Target, a BLUF domain-containing protein from Hymenobacter: MSYHCIVFVSTATIEFGEAELLKLLTQAWALHQEHGITGMMAYSNGRFLQVLEGSQAAVQSVYNNIAADLRHGKLEKLADGPVPHREFAEWHMGFATPPGSRVQLPGFLPLVNLPAAGQIRQLLHDFLALSEEPVR

Starting nanobody, numbered sequentially along its chain: QVQLQESGGGLVQAGGSLRLSCAASGISISGAILAWYRQTPGKQRERIAIIIASFLPKYVDSVKGRFTISRDDAKNTMYLQMNSLIPEDTAVYYCNLRKYRGAPGEEFWGRGTQVTVSS

Co-folded model of the target and the binder:
């Protein structure tokens, strides 16, 4: 028995402050609980990184819905395929926060508290903690 | 058979520049996460630059503003432009390619190329 996983990046078309991110997380959590999706997201410099895990049909359906959301564009998949287990089984969705973040919102997690290990944890660290060119 | 081959290393004076290349064969770099690592004797290999997707380069602070990672998918090659080199940049540089087609993801390493920066 296996699950399906999509990992992707995208570019926001609007500014997301902490209140907007919490609203987004709350909406995502409710939908993902209904469809058996687990995962994690991160937001940095106007860009999202998202991990979706679940049945193939559910993950594809939720991904298609997210891809149609006008609050972001320029989506690029980093992974789309079978996985032997969920990395974020206890999280219908959460927000990973950068090292040293002082955010104290429900569902926002520092990198050190993430349940994922290895490659996905390293990817989230790279996305959140390393320097990049300014978004244009 | 997947192979990553670095080139462009060598000896350079402090303040100088080098461009490292990493040519991939047996696998396409398209859709991959590409990175450069370096290692000095007695230390763990450290990731210094990564390009997430086709458009999102990231750097550690010690090389930010001096090094630029890039990719040319048509040539199946990634690059590291290193400017304003200092003796502390002396290391073996390795390219790294990861593809997540499923889990566990595939990861490949080059054999490394020596960069030596003299004062």
């Amino acid at each position: 028995m296996s699950y399906h996983c999509i990992v992707f990046v995208s570019t926001a078309t609007i500014e997301f402050g902490e209140a907007e991110l919490l609203k987004l997380l709350t909406q995502a959590w409710a939908l993902h609980q209904e469809h058996g999706i687990t995962g994690m997201m991160a937001y940095s410099n106007g860009r999202f990184l998202q991990v979706l895990e679940g049945s193939q049909a559910a993950v594809q359906s939720v991904y298609n819905n997210i891809a149609a959301d006008l609050r972001h564009g320029k989506l690029e998949k980093l992974a789309d395929g079978p996985v032997p287990h969920r990395e974020f089984a206890e999280w219908h969705m959460g927000f990973a926060t950068p090292p040293g973040s002082r955010v104290q919102l429900p569902g926002f997690l520092p990198l050190v508290n993430l349940p994922a290990a290895g490659q996905i944890r390293q990817l989230l660290h790279d996305f959140l903690a390393l320097s990049e060119e300014p978004v244009r | 058979q997947v192979q990553l081959q670095e080139s462009g290393g060598g000896l350079v004076q402090a303040g100088g520049s080098l461009r490292l290349s990493c040519a991939a064969s047996g696998i396409s770099i398209s859709g991959a996460i590409l990175a450069w690592y370096r290692q000095t004797p007695g230390k763990q290999r450290e990731r210094i630059a990564i390009i997430i997707a086709s458009f999102l380069p990231k750097y550690v602070d010690s090389v930010k503003g001096r090094f630029t990672i890039s990719r040319d998918d048509a040539k199946n090659t990634m690059y590291l432009q290193m400017n304003s080199l200092i003796p502390e940049d002396t290391a073996v540089y390795y390219c790294n390619l990861r593809k997540y087609r499923g889990a566990p993801g595939e990861e490949f390493w080059g054999r490394g190329t020596q960069v030596t920066v003299s004062s």

All structures and binding changes here are computed predictions, not measurements.

## Design 1

Mutating the binder's isoleucine 33 to valine in CDR1, with leucine 56 to isoleucine and tyrosine 59 to histidine in CDR2, strengthens predicted binding. Ile56 keeps the target's Arg47 and Glu132 and trades Phe127 for Val9. The smaller Val33 only grazes Leu78 and Leu123, while His59 preserves a backbone hydrogen bond with Ser131. CDR2 gains hydrogen bonds as CDR3 loses some, so a better-seated CDR2 may be responsible. This becomes the running best.

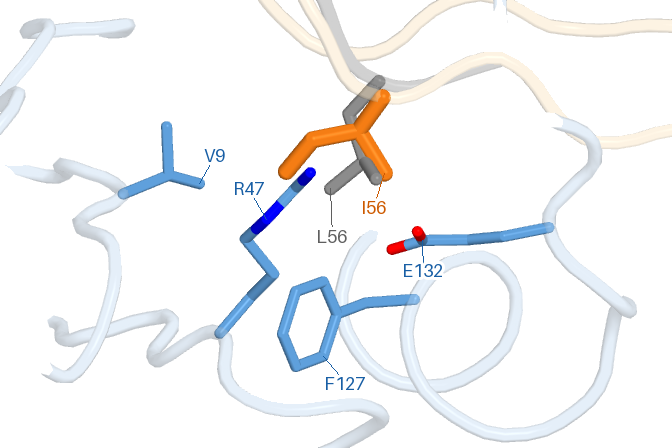
Leucine 56 to isoleucine near target Val9, Arg47, Phe127 and Glu132, with the old side chain gray, the new one orange and target residues blue. Each close-up shows one of several predicted models, with close polar atoms joined by dashes; the text goes by what most predictions agree on, which may be fewer bonds.

## Design 2

Proline 104 to isoleucine, in CDR3, gives stronger predicted binding. The proline has no steady contact, and the isoleucine merely brushes target Gln119. The benefit may come from freeing the backbone, since binder Tyr100 regains a hydrogen bond to the Gln119 backbone and Ala103 reaches target Glu87. The mutation is kept.

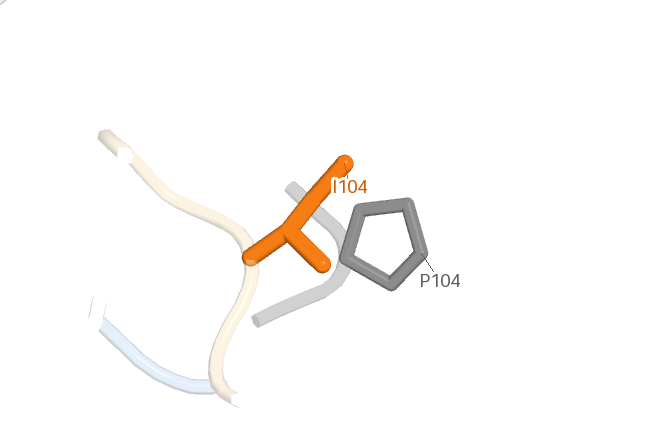
Proline 104 to isoleucine, with no target residue close enough to draw.

## Design 3

With glycine 31 to leucine (CDR1), isoleucine 56 to asparagine and glycine 105 to histidine (CDR3), predicted binding is weaker. Leu31 meets target Glu76, and His105 adds packing against Gln119. Polar Asn56 leaves Val9 and Arg47 for Glu132 and Val135. Losing that nonpolar contact is a plausible cost, though it is not isolated. Design 2 remains the running best.

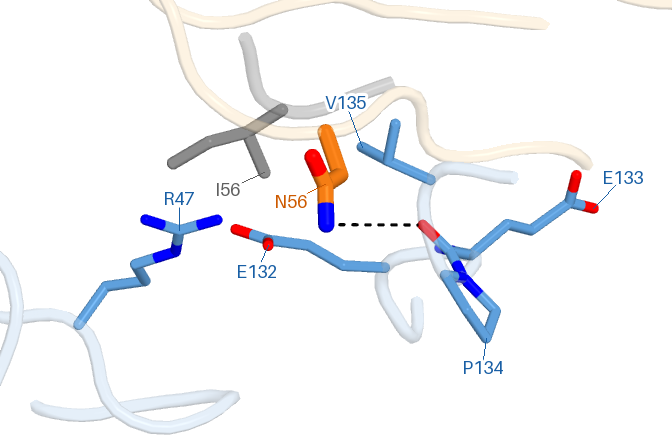
Isoleucine 56 to asparagine near target Arg47, Glu132 and Val135, with the old binder laid onto the new pose.

## Design 4

Isoleucine 50 to arginine and serine 54 to glycine in CDR2, plus isoleucine 104 to glutamate, make predicted binding far weaker. The model finds no reliable placement, so new contacts cannot be read. Ile50 had rested against target Asp126, where arginine may be too long despite its complementary charge, and glycine lacks the hydroxyl that Ser54 offered Glu76. All three are dropped.

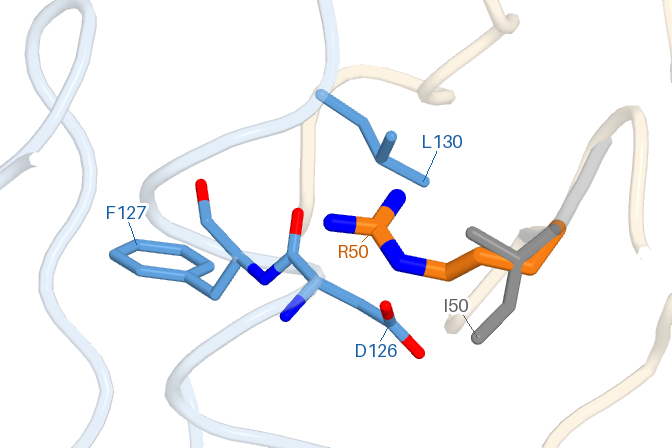
Isoleucine 50 to arginine near target Asp126, Phe127 and Leu130, with the variant laid onto the earlier pose.

## Design 5

Glycine 31 to phenylalanine and glycine 102 to tyrosine (CDR3) weaken predicted binding. Phe31 moves from light contact with target Lys77 and Leu78 to Glu76, as Leu31 did. Gly102 skims the strand residues Cys5, Val7, Ala79 and Val83, whereas Tyr102 lies against Pro82, perhaps because a ring cannot fit where the glycine sat. Neither is kept.

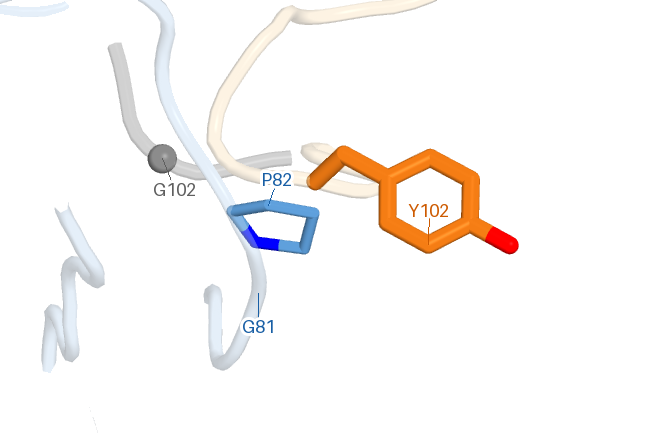
Glycine 102 to tyrosine near target Gly81 and Pro82, with the old binder laid onto the new pose.

## Design 6

After lysine 58 to arginine (CDR2) and arginine 101 to serine (CDR3), predicted binding is weaker. Arg58 keeps the hydrogen bond to the target's Phe127 backbone and forms a salt bridge with Glu132, but stops packing against Phe127 and Ser131. The slimmer lysine may fit better. Position 101 makes only faint contact either way. Design 2 stands.

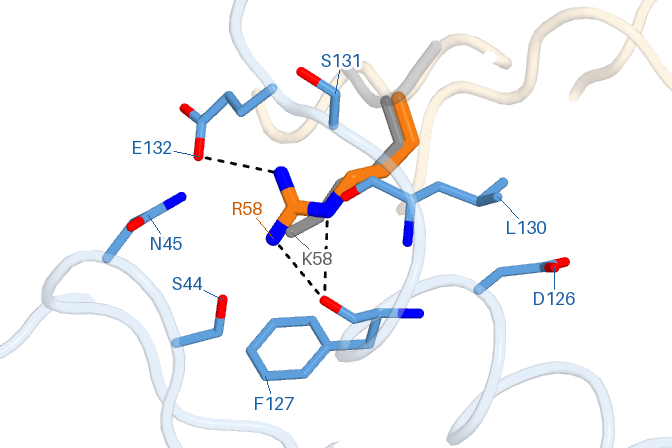
Lysine 58 to arginine among target Phe127, Leu130, Ser131 and Glu132.

## Design 7

Tyrosine 100 to phenylalanine, alone in CDR3, yields weaker predicted binding. The ring still lies against target Gln119 and Ile120, but the hydrogen bond to the Gln119 backbone and the contact with Leu123 disappear. The hydroxyl probably helps position the ring against this helix, and the tyrosine stays.

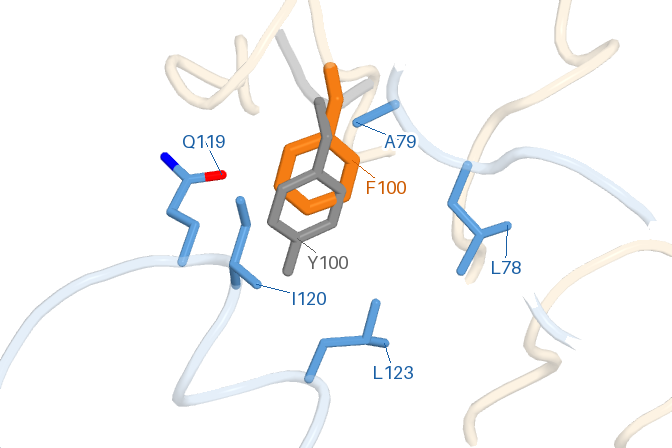
Tyrosine 100 to phenylalanine beside target Gln119, Ile120 and Leu123.

## Design 8

Three CDR2 mutations, serine 54 to threonine, proline 57 to tyrosine and lysine 58 to glutamine, leave predicted binding much weaker. The binder shifts, and residue 54 hydrogen-bonds to target Gln119 instead of Glu76. Tyr57 and Gln58 leave the region around Ser131 and Glu132 and hover near Ala79. Losing the lysine's hold on Phe127 and the following loop may contribute. The design is discarded.

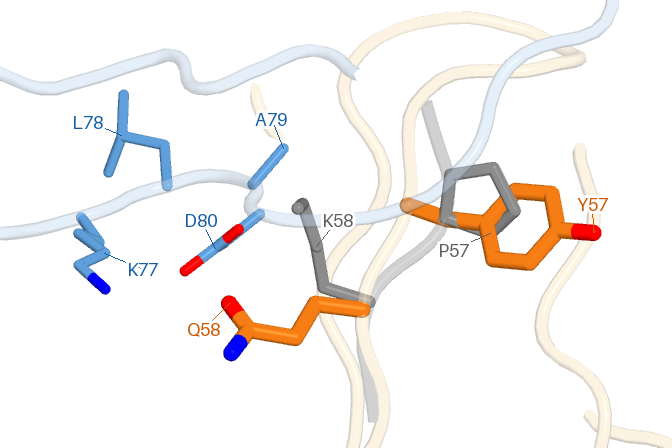
Lysine 58 to glutamine and proline 57 to tyrosine near target Ala79 and Asp80, with the old binder laid onto the new pose.

## Design 9

Predicted binding is essentially unchanged by glutamate 106 to aspartate in CDR3. The glutamate only grazes target Gln119, and the shorter aspartate has no lasting contact, so little seems to be at stake. Design 2 is still the running best.

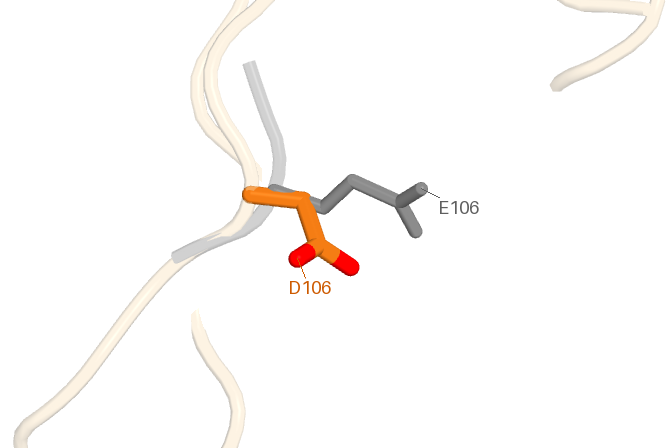
Glutamate 106 to aspartate, with no target residue near enough to show.

## Design 10

Phenylalanine 55 to glycine, in CDR2, makes predicted binding far weaker. No dependable pose emerges. The ring had covered target Val9, Arg47, Lys74 and Glu76, and glycine likely leaves that patch empty while loosening the loop. It is not kept.

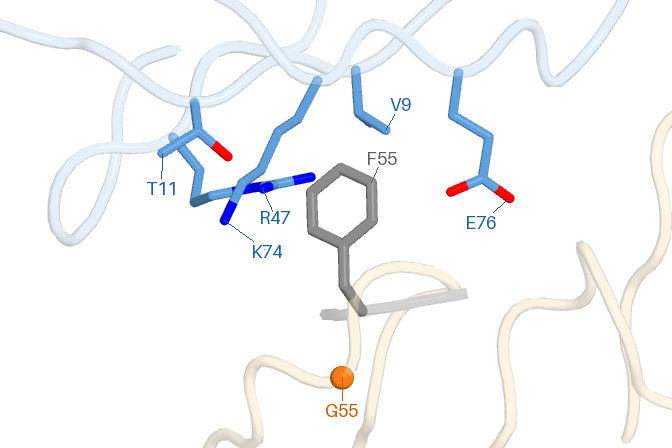
Phenylalanine 55 to glycine near target Val9, Arg47, Lys74 and Glu76.

## Design 11

Pairing tyrosine 100 to phenylalanine with glycine 102 to tyrosine weakens predicted binding. Phe100 packs broadly on target Ala79, Gln119, Ile120 and Leu123 but lacks the hydrogen bond, and Tyr102 again lies against Pro82. Binder Ala103 and Gly105 lose their links to Glu87 and Gln119, suggesting a disturbed CDR3. Design 2 holds.

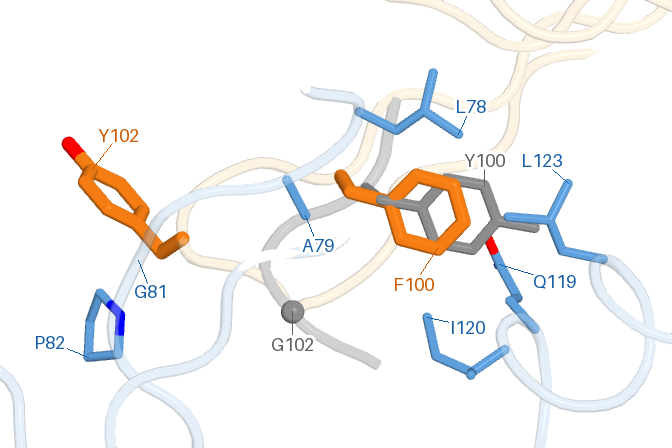
Tyrosine 100 to phenylalanine and glycine 102 to tyrosine near target Ala79, Pro82, Gln119 and Leu123.

## Design 12

Proline 57 to threonine with glycine 105 to alanine gives stronger predicted binding. Thr57 gives up the proline's faint contacts around target Glu132. Ala105 keeps the backbone hydrogen bond to Gln119 and adds packing, and its methyl may steady the loop. Elsewhere, binder Ile52 picks up Leu78 and Asp126, and Arg98 forms a salt bridge with Asp126. Either mutation could be responsible, and both enter the running best.

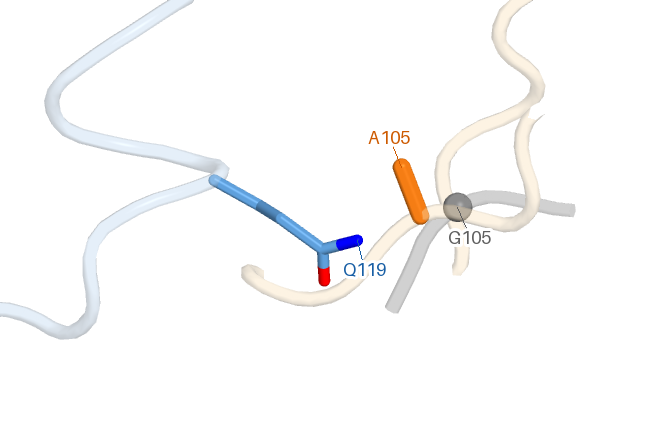
Glycine 105 to alanine beside target Gln119.

## Design 13

Serine 54 to lysine, phenylalanine 55 to valine and tyrosine 100 to isoleucine leave predicted binding about level. Lys54 keeps the backbone hydrogen bond to target Glu76 and brings an opposite charge near it. Val55 retains only Arg47, and Ile100 moves from the helix to Ala79. New hydrogen bonds to Gln119 from binder Arg98 and Ala103 may offset the losses. Design 12 remains the running best.

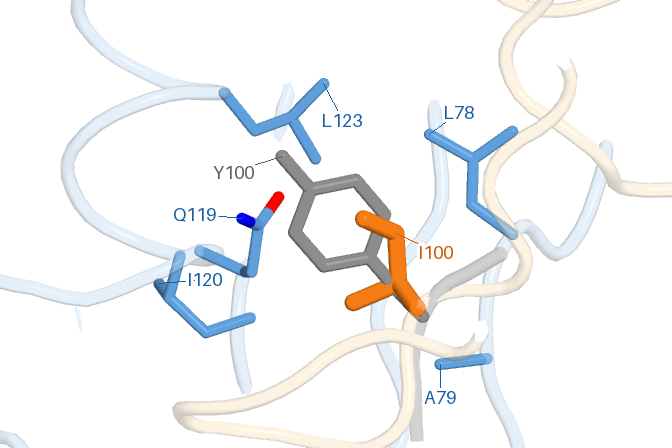
Tyrosine 100 to isoleucine near target Ala79, Gln119 and Leu123.

## Design 14

With alanine 53 to tyrosine and isoleucine 56 to threonine, both in CDR2, predicted binding is far weaker. The placement is too uncertain to show new contacts. Tyrosine may crowd target Glu76, where the small alanine rested, and threonine offers less nonpolar surface to Val9, Arg47 and Phe127. Both are dropped.

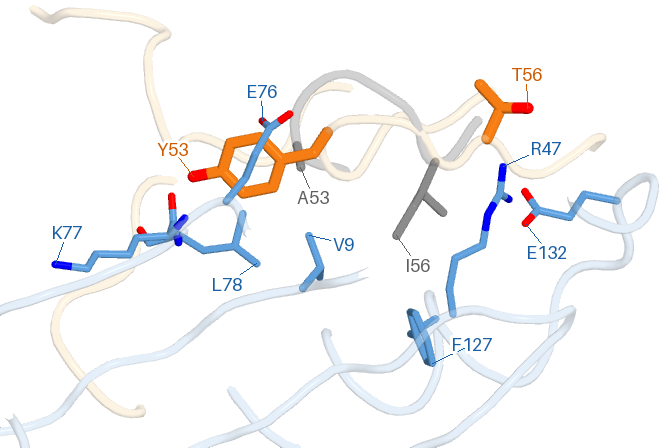
Isoleucine 56 to threonine and alanine 53 to tyrosine near target Val9, Arg47, Glu76 and Phe127, with the variant laid onto the earlier pose.

## Design 15

Glycine 31 to aspartate, isoleucine 56 to asparagine and glycine 102 to proline greatly weaken predicted binding. Asp31 stays only loosely near target Lys77 and Leu78, and Asn56 again loses Val9 and Arg47. Pro102 gains packing on Cys5, Ala79 and Val83, but neighboring Ala103 loses Glu87 and its backbone bond with Ile120. The polar residue at 56 and a stiffer CDR3 are both suspects. Design 12 stands.

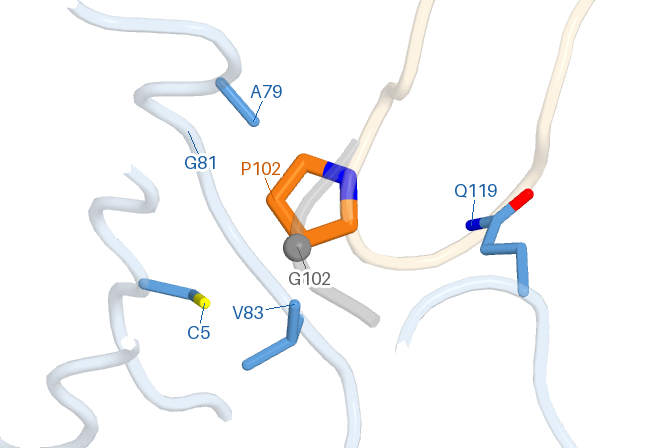
Glycine 102 to proline near target Cys5, Ala79, Val83 and Gln119.

## Design 16

Isoleucine 52 to asparagine (CDR2) and tyrosine 100 to threonine produce much weaker predicted binding. The binder adopts another pose. Asn52 abandons the packing on target Leu78, Asp126 and Phe127 and hydrogen-bonds to the Phe127 and Ala129 backbones, while Thr100 loses Leu123. Small polar residues probably suit this largely nonpolar surface poorly, and neither is kept.

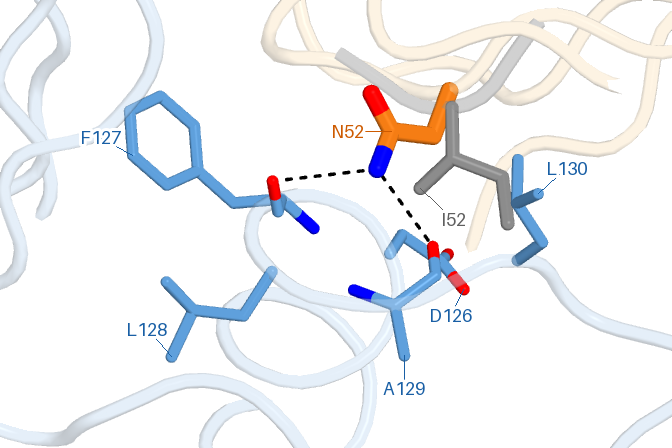
Isoleucine 52 to asparagine near target Phe127, Ala129 and Leu130, with the old binder laid onto the new pose.

## Design 17

Serine 30 to aspartate (CDR1), glycine 31 to arginine, phenylalanine 55 to aspartate and isoleucine 104 to methionine together strengthen predicted binding. Asp55 exchanges the ring's packing for a salt bridge with target Arg47, despite the like charge of nearby Glu76. Arg31 lies along Lys77 and Leu78, where its long chain may compensate for repulsion from the lysine. Asp30 has no steady contact and Met104 only light ones, while binder Val33 now packs against Leu78 and Leu123. No single mutation can take the credit, and all four join the running best.

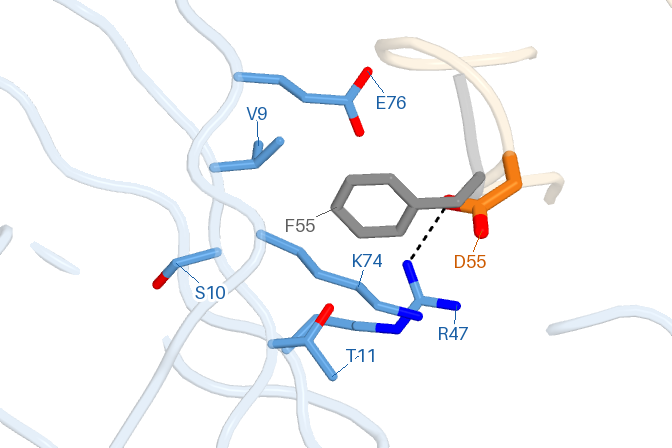
Phenylalanine 55 to aspartate near target Val9, Arg47 and Glu76.

## Design 18

Aspartate 55 to glycine weakens predicted binding. A backbone hydrogen bond to target Arg47 replaces the salt bridge, binder Val33 and Ile52 lose Leu78, and Ala53 loses Glu76. As in design 10, a side chain here appears to help seat the binder. The aspartate stays.

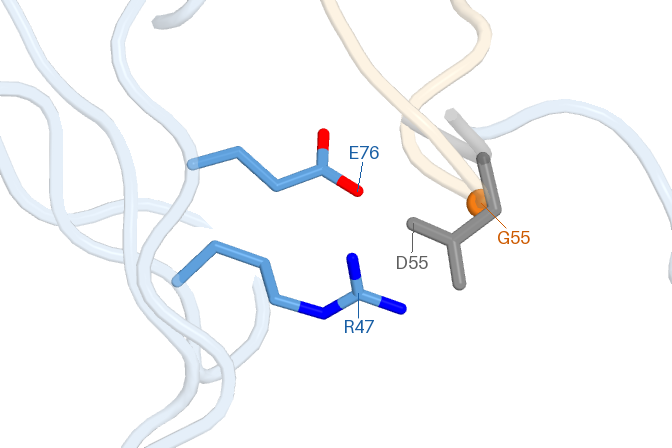
Aspartate 55 to glycine beside target Arg47 and Glu76.

## The resulting design

Design 17 is the overall best, carrying the mutations from designs 1, 2, 12 and 17. Its modelled interface is confident, and its predicted binding is far stronger than the starting nanobody's.

Final sequence: QVQLQESGGGLVQAGGSLRLSCAASGISIDRAVLAWYRQTPGKQRERIAIIIASDITKHVDSVKGRFTISRDDAKNTMYLQMNSLIPEDTAVYYCNLRKYRGAMAEEFWGRGTQVTVSS

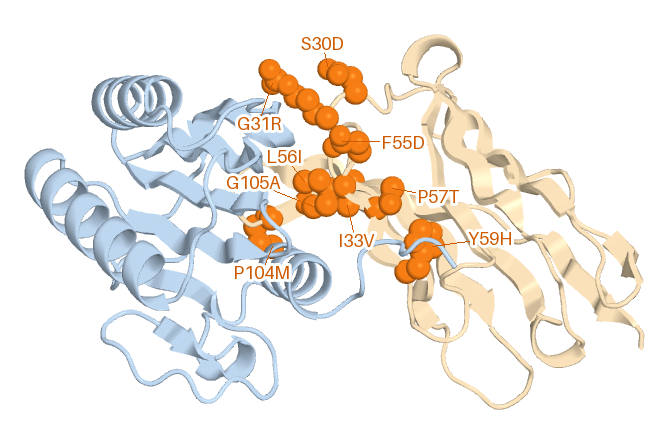
The final complex, with the target pale blue, the binder pale orange and side chains that differ from the start as orange spheres.

## What the target wants

The predictions favor a nonpolar center, with binder Val33, Ile52 and Ile56 covering target Val9, Leu78, Leu123 and Phe127. Around it, they favor a side chain at 55 that engages the target's Arg47, through aspartate's charge or through packing. The binder's own framework Arg47 and CDR3 Arg98 pair with target Asp126, Ser54 hydrogen-bonds to Glu76, and Lys58 and the His59 backbone hold the stretch from Phe127 to Ser131.

In CDR3, the model prefers tyrosine to phenylalanine at 100, for the target's Gln119 helix, although isoleucine is tolerated alongside other changes. It also prefers isoleucine to proline at 104, and its best design has small residues at 102, 103 and 105.

The clearest thing to avoid is glycine at 55. Polar residues at 52 or 56, bulky ones at 50 or 53, tyrosine or proline at 102, and replacements for Lys58 all accompany weaker predicted binding, but only in combinations, so those cautions are less certain.